# Reshaping a minibinder against a bS18 acetyltransferase

The surface this binder covers combines a helix bearing glutamates and a histidine, strands with an exposed tryptophan, and loops rich in aromatic side chains. It belongs to the [ribosomal protein bS18]-alanine N-acetyltransferase of Chloroflexota.

Target sequence, possibly one domain of the protein: MSVRDIPAIEELEKRCFSAPWPGEVYRHELTSNRYGSYWVMRCASKSGEETPPILAYGGYWLMGQEAHIVTLATHPDYRRQGLGRRLLQSMIDKAVEAGAREITLEVRASNHAAQALYRSMGFVVVGVRKHYYYDNGEDAILMTLFTLMKDLPNE

Starting 65-residue minibinder: SRRVRKVLKEHFGGRMAQYLQPVYDNAGMFTDEELQDLQDLLYEIYPDKEAVDEYMRLVREKKNQ

In silico complex, binder last:
Amino acid sequence: MSVRDIPAIEELEKRCFSAPWPGEVYRHELTSNRYGSYWVMRCASKSGEETPPILAYGGYWLMGQEAHIVTLATHPDYRRQGLGRRLLQSMIDKAVEAGAREITLEVRASNHAAQALYRSMGFVVVGVRKHYYYDNGEDAILMTLFTLMKDLPNE
Amino acid sequence: SRRVRKVLKEHFGGRMAQYLQPVYDNAGMFTDEELQDLQDLLYEIYPDKEAVDEYMRLVREKKNQ
């Protein structure tokens, strides 16, 4: 993701969320947060095609060896085609390459489909954040992927 | 704490509250300059400067624990 993507991301935020992040937040995250990494997924370009639309976007914060997924969204017209899984897997791979040993996310307790997807990717439940979602007071399920280290620690 | 959760729920709401909660949780990982940059961002977005001031006070308090 680059600052040139922000106008397209703002349009997607409005379609994906009732209370979207303002574009100023994305600019701040891309320019001023040294922990943040943000990614976009686009269609493959065809001959004569201008910039392909963004199909999915997301980001994580990497603090030490702990990565935290802070956003993950799929274009509403392309949902249920595995794009969210593909982008999440790419972000996991990037975070692991950058030194992450754990990748954590929150998910609504009612979102059983997303929880099942994350379990299929190797995430395990590690906790619950009571009343985490302020719109309806719903709990968040805290899920973590524990990654294999490339080298065993020599402690 | 309960206090930061109340401020976030009452004055920020939605996805912005979800963005601001991890900042509070990890306050010690940010420099004073980075927190000032965040405060300037929030002043740009939110007309309620008292709510921004209370949130930033709680973040800076957490940082100094």

Every structure here, and every gain, loss or tie, is computed rather than measured. Each design mutates the best binder so far, called the reference, and its mutations carry forward only if it becomes the new reference.

## Arg5 to Gln, Pro22 to Lys, Glu34 to Tyr

Problem: I need a binder at least as good as the starting reference. Does this design clear that bar?

Solution: Yes, it is predicted to match it, so the reference stays. Lys22 gains a salt bridge to target Glu106, while Tyr34 trades one with target Arg34 for hydrogen bonds to target His28 and Glu29. Gains and losses may cancel. Position 5 remains peripheral.

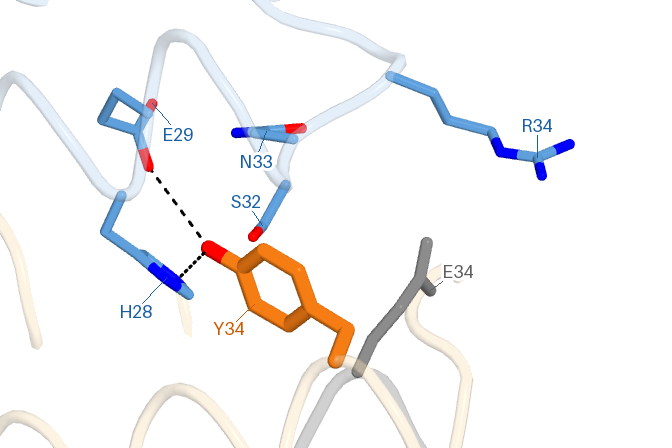
Glu34 to Tyr near target His28, Glu29 and Arg34, with the old side chain gray, the new one orange and target residues blue. These views use one predicted model apiece and draw its polar contacts as dashes; the text follows the consensus of the predictions, so the two can differ.

## Lys9 to Glu, Tyr19 to Phe, Glu44 to His

Problem: Could you assess whether these mutations make a better or a worse binder?

Solution: A worse one, by prediction. Phe19 keeps the ring packing but lacks the hydroxyl that bonds to target Glu29, and position 9 loses its packing against target Tyr134. Either loss may outweigh the new hydrogen bond from His44 to target Glu24.

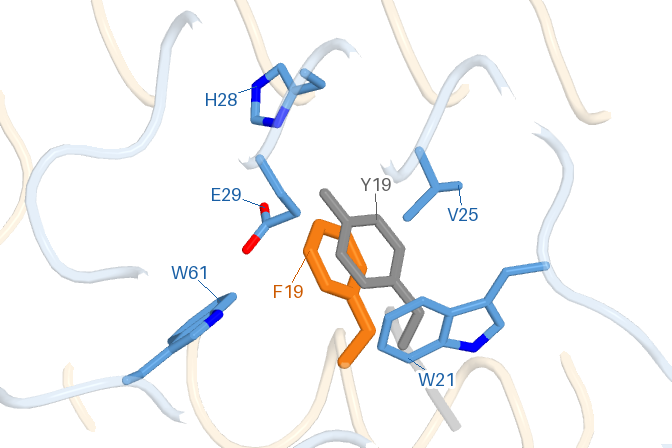
Tyr19 to Phe among target Trp21, Val25, Glu29 and Trp61.

## His11 to Lys, Thr31 to Ser

Problem: Determine whether binding rises after His11 to Lys and Thr31 to Ser.

Solution: No, predicted binding stays flat. Position 11 has no lasting target contact either way, and Thr31 only grazes target Arg34, so Ser31 probably gives up little.

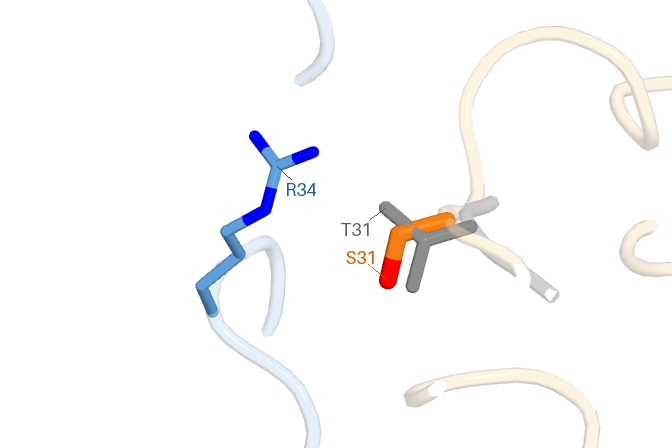
Thr31 to Ser near target Arg34.

## Leu38 to Ile, Ile45 to Ala

Problem: Real talk, is this pair bad news for binding?

Solution: No, the prediction is neutral. Ile38 settles more closely against target His28, while the smaller Ala45 keeps target Pro22 but lets go of target Glu24, plausibly an even trade.

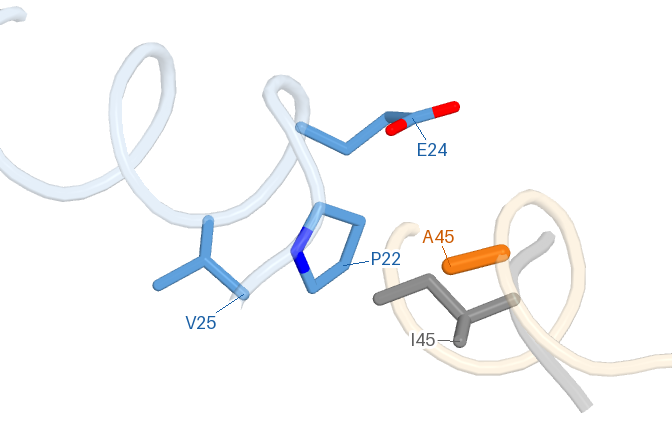
Ile45 to Ala beside target Pro22, Glu24 and Val25.

## Glu34 to Tyr, Leu38 to Tyr

Problem: Does this design retain, exceed or fall short of the reference's binding?

Solution: It is predicted to fall far short. Tyr38 rests on target His28 and Tyr34 on target Asn33, but the salt bridge to target Arg34 disappears, and binder Met29 loses contacts with target Arg34 and Tyr35. The first design tolerates Tyr34, so Tyr38 or the pairing may be responsible.

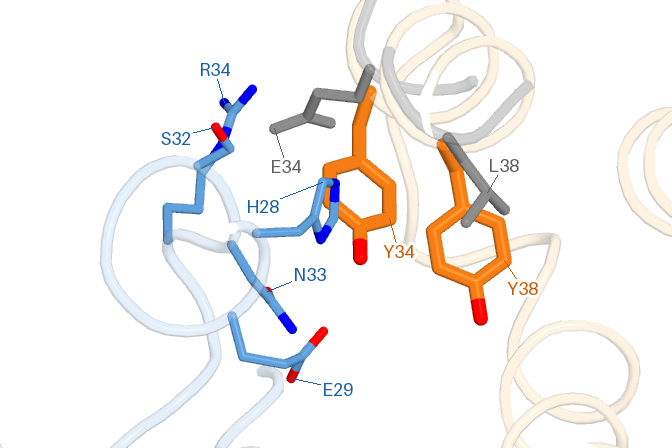
Glu34 to Tyr and Leu38 to Tyr near target His28, Asn33 and Arg34.

## Asp37 to Ser, Leu38 to Ile, Ile45 to Leu

Problem: I'm worried these mutations might wreck binding. Should I be?

Solution: No, they are predicted to enhance it, and this design becomes the reference. Ser37 hydrogen-bonds to target His28, which Asp37 only brushes. Positions 38 and 45 keep their contacts, so the new bond is a plausible cause, though no design isolates it.

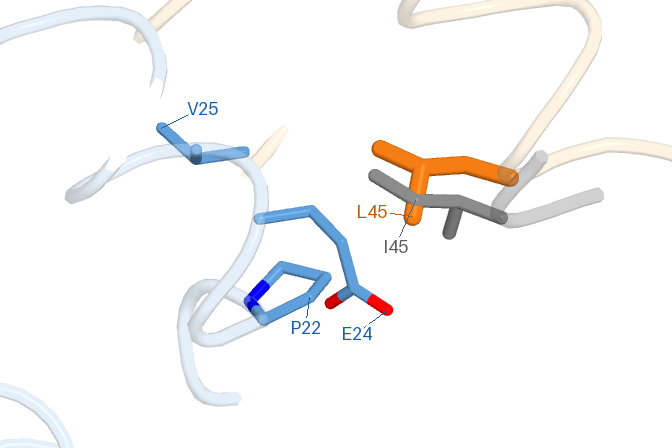
Ile45 to Leu beside target Pro22, Glu24 and Val25.

## Tyr19 to Ile, Pro22 to Ala

Problem: I need to at least equal the reference. Does this design manage it?

Solution: No, its predicted binding falls short. Ile19, on the second helix, still meets target Trp21 and Trp61 and adds target Val70, but loses target Val25 and the hydrogen bond to target Glu29. Ala22 preserves the contact with target Trp61, making position 19 the likelier cause.

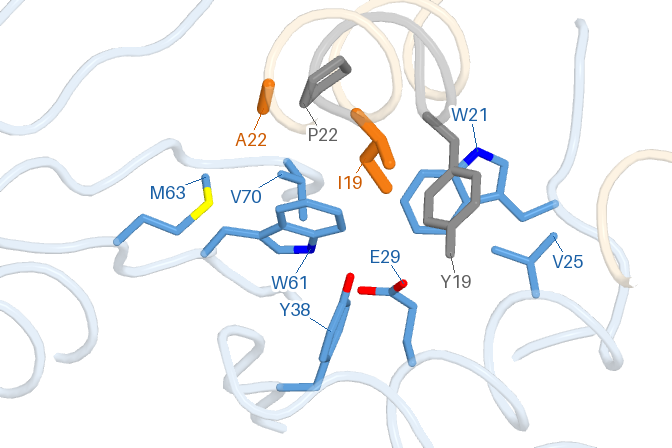
Tyr19 to Ile and Pro22 to Ala among target Trp21, Glu29, Trp61 and Val70.

## Lys9 to Arg, Asp25 to Leu, Leu41 to Tyr

Problem: Would you judge this a better or a worse binder?

Solution: A far worse one, as modelled. Uncharged Leu25 cannot keep the salt bridge to target Arg129. Tyr41 holds target His28 but loses target Glu24 and Val25, perhaps because its ring fits poorly. Arg9 still lies against target Tyr134.

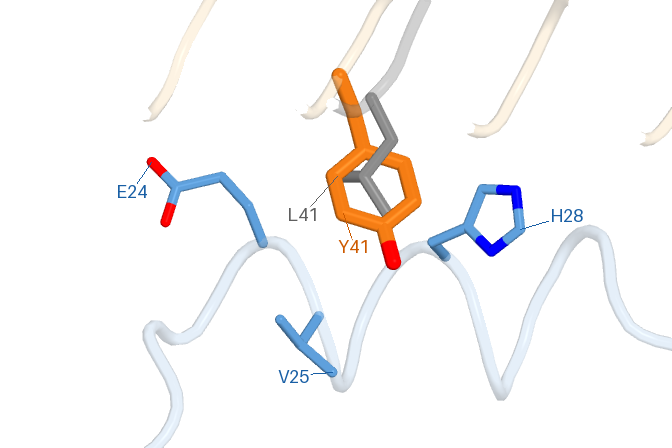
Leu41 to Tyr beside target Glu24, Val25 and His28.

## Pro22 to Arg, Lys49 to Arg

Problem: Determine whether binding rises after Pro22 to Arg and Lys49 to Arg.

Solution: Yes, predicted binding rises, and both mutations enter the reference. Arg22 keeps proline's contact with target Trp61, extends to target Val70 and forms a salt bridge with target Glu106. Position 49 makes no stable contact, so Arg22 probably matters more. Lys22 makes similar contacts in the first design without a gain, perhaps offset by its companion mutations.

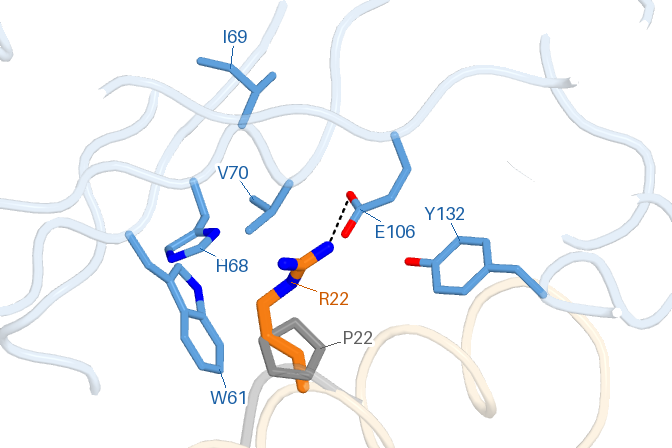
Pro22 to Arg among target Trp61, Val70 and Glu106.

## Ala17 to Gln, Tyr19 to Ser

Problem: Honestly, are these mutations bad news for binding?

Solution: Yes, predicted binding suffers badly. Little Ser19 merely skims target Trp21, giving up the tyrosine's broad packing and its bond to target Glu29, which probably leaves a gap. Gln17 also loosens the contact with target Tyr134.

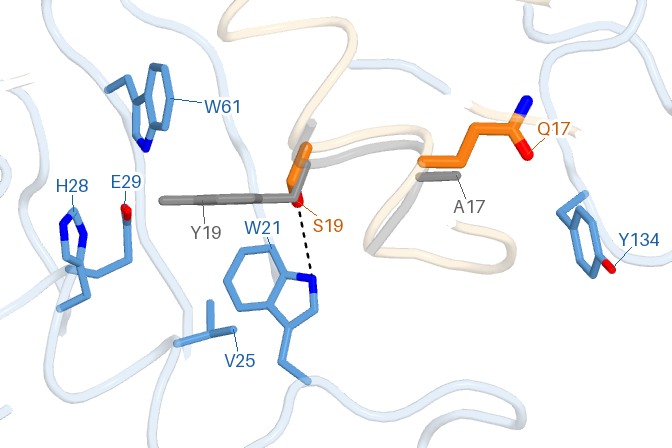
Tyr19 to Ser and Ala17 to Gln with target Trp21, Glu29, Trp61 and Tyr134.

## Glu34 to Asp, Ile38 to Trp, Glu44 to Trp

Problem: Determine whether this design retains, exceeds or falls short of the reference's binding.

Solution: It is expected to retain it. Asp34 preserves the salt bridge to target Arg34, Trp38 reaches target His28, Asn33 and Trp61, and Trp44 replaces a like charge near target Glu24 with packing. The contacts don't explain why this brings no gain.

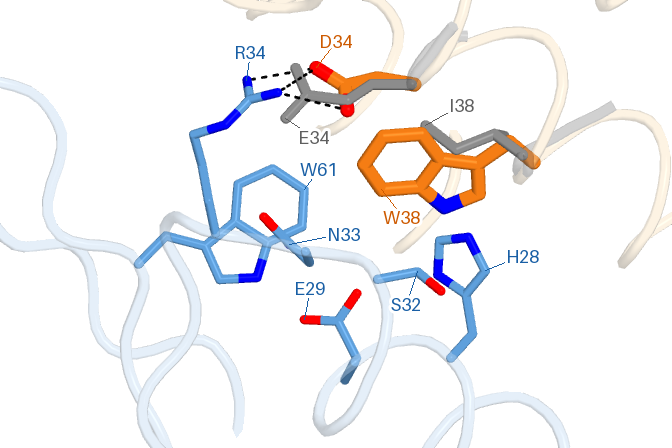
Ile38 to Trp and Glu34 to Asp near target His28, Asn33, Arg34 and Trp61.

## Arg22 to Met, Ile38 to Val, Leu45 to Tyr

Problem: Should I worry that this trio might wreck binding?

Solution: Yes, binding is predicted to worsen sharply. Met22 still covers target Trp61 and Val70 but has no charge to pair with target Glu106. Tyr45 loses target Glu24, and position 38 stays marginal. Both losses may contribute.

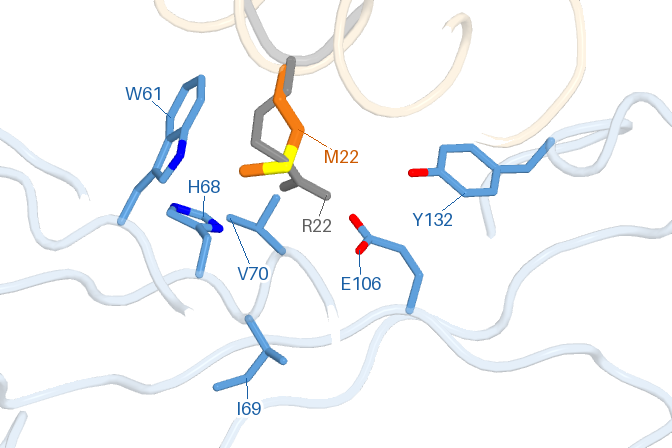
Arg22 to Met among target Trp61, His68, Val70 and Glu106.

## Gln18 to Arg, Glu34 to Asp

Problem: I need a binder no worse than the reference. Does this one qualify?

Solution: Yes, it is predicted to match it. Arg18 lies along target Tyr132, Tyr133 and Tyr134 as glutamine does, and Asp34 still pairs with target Arg34, so the chemistry changes little.

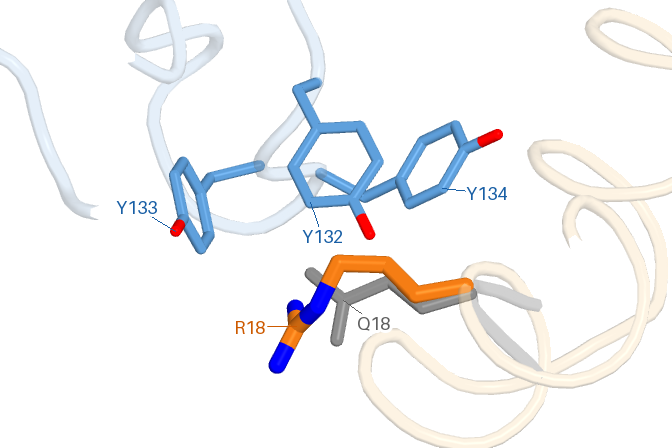
Gln18 to Arg against target Tyr132, Tyr133 and Tyr134.

## Gly14 to Met, Met29 to Phe

Problem: Could you assess whether this pair makes the binder better or worse?

Solution: Neither; predicted binding stays comparable. Phe29 preserves the packing against target Tyr35 and Met63, along with the backbone hydrogen bonds. Met14, in a loop, adds packing on target Tyr133, Tyr134 and Asp135, possibly offset as binder Gln18 loses target Tyr133.

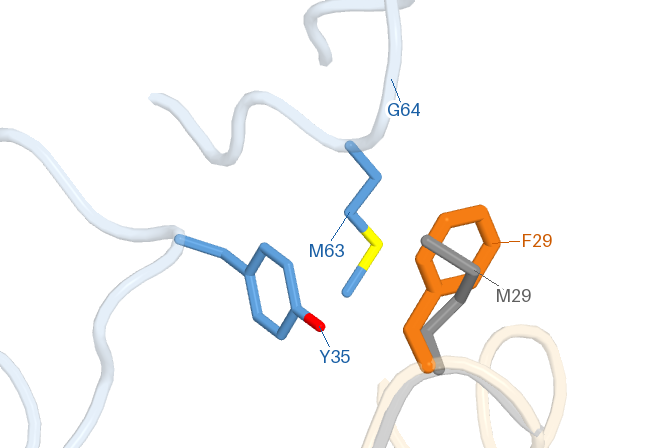
Met29 to Phe beside target Tyr35 and Met63.

## Arg15 to Phe, Gln18 to Tyr, Asn26 to Leu

Problem: Determine whether binding rises after these mutations.

Solution: No, predicted binding falls steeply. Phe15 still touches target Phe17 and Trp21 but loses arginine's salt bridge to target Glu13 and hydrogen bonds with target Thr71 and Trp21. Tyr18 and Leu26 both add contacts, so the lost polar network seems the likeliest cause.

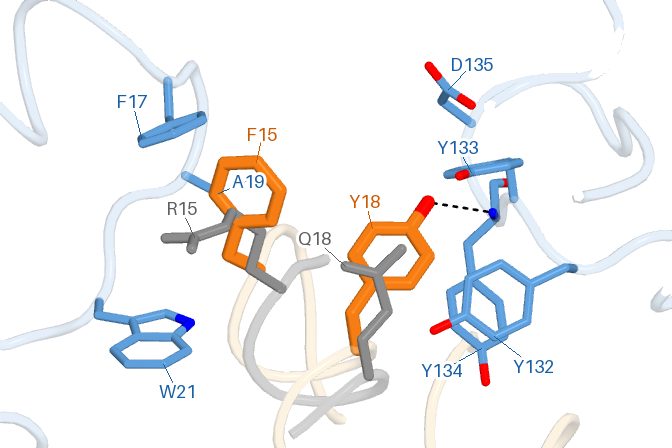
Arg15 to Phe and Gln18 to Tyr with target Phe17, Trp21 and Tyr134.

## Gln18 to Tyr, Ile38 to Val, Glu44 to Arg

Problem: Real talk, is this combination bad news?

Solution: No, it is neutral news for predicted binding. Tyr18 keeps its packing and adds a hydrogen bond to the backbone of target Tyr134, without evident benefit. Val38 hardly reaches target His28, and Arg44 removes a like charge but only grazes target Glu24.

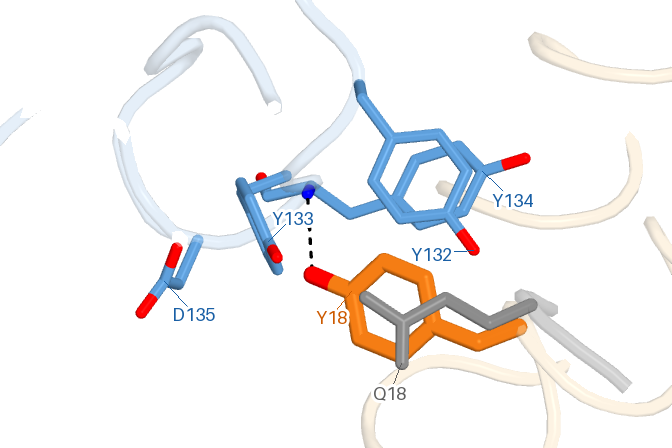
Gln18 to Tyr beside target Tyr132, Tyr133 and Tyr134.

## Arg15 to Met, Val23 to Ile

Problem: Does this design retain, exceed or fall short of the reference's binding?

Solution: It is predicted to fall short. Met15 keeps the packing on target Phe17 and Trp21 and the backbone hydrogen bond, but loses the links to target Glu13 and Thr71. Position 23 scarcely meets target Trp61 either way, again suggesting that arginine's charged tip matters.

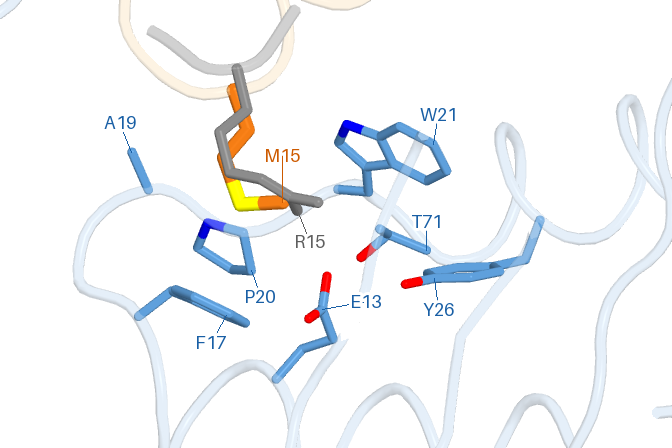
Arg15 to Met among target Glu13, Phe17, Trp21 and Thr71.

## What this target wants

The best design comes from the Pro22 to Arg and Lys49 to Arg step, and inherits Asp37 to Ser, Leu38 to Ile and Ile45 to Leu. It is predicted to bind far better than the start, with a confidently modelled interface.

Final sequence: SRRVRKVLKEHFGGRMAQYLQRVYDNAGMFTDEELQSIQDLLYELYPDREAVDEYMRLVREKKNQ

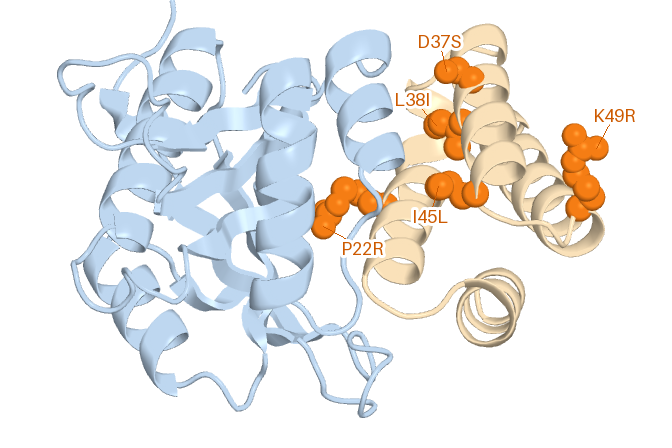
The final complex, with the target pale blue, the binder pale orange and side chains that differ from the start as orange spheres.

On the binder's second helix, the predictions favor side chains that both pack and make a polar contact. Arg15 lies on the target's Phe17 and Trp21 while reaching its Glu13 and Thr71. Tyr19 sits among the target's Trp21, Val25 and Trp61 and bonds to its Glu29. Arg22 crosses the target's Trp61 and Val70 to its Glu106.

Around that core, they favor Asp25 facing target Arg129, an acid at 34 facing target Arg34, Ser37 by target His28, and leucines at 41 and 45 on the third helix. These preferences are inferences, since the mutations come in groups. Binder positions 18, 29, 38 and 44 tolerate some variety, though extra packing there brings no clear gain.

The predictions argue against hydrophobic replacements for Arg15 or Arg22, trimming Tyr19, pairing tyrosines at 34 and 38, and combining Leu25 with Tyr41.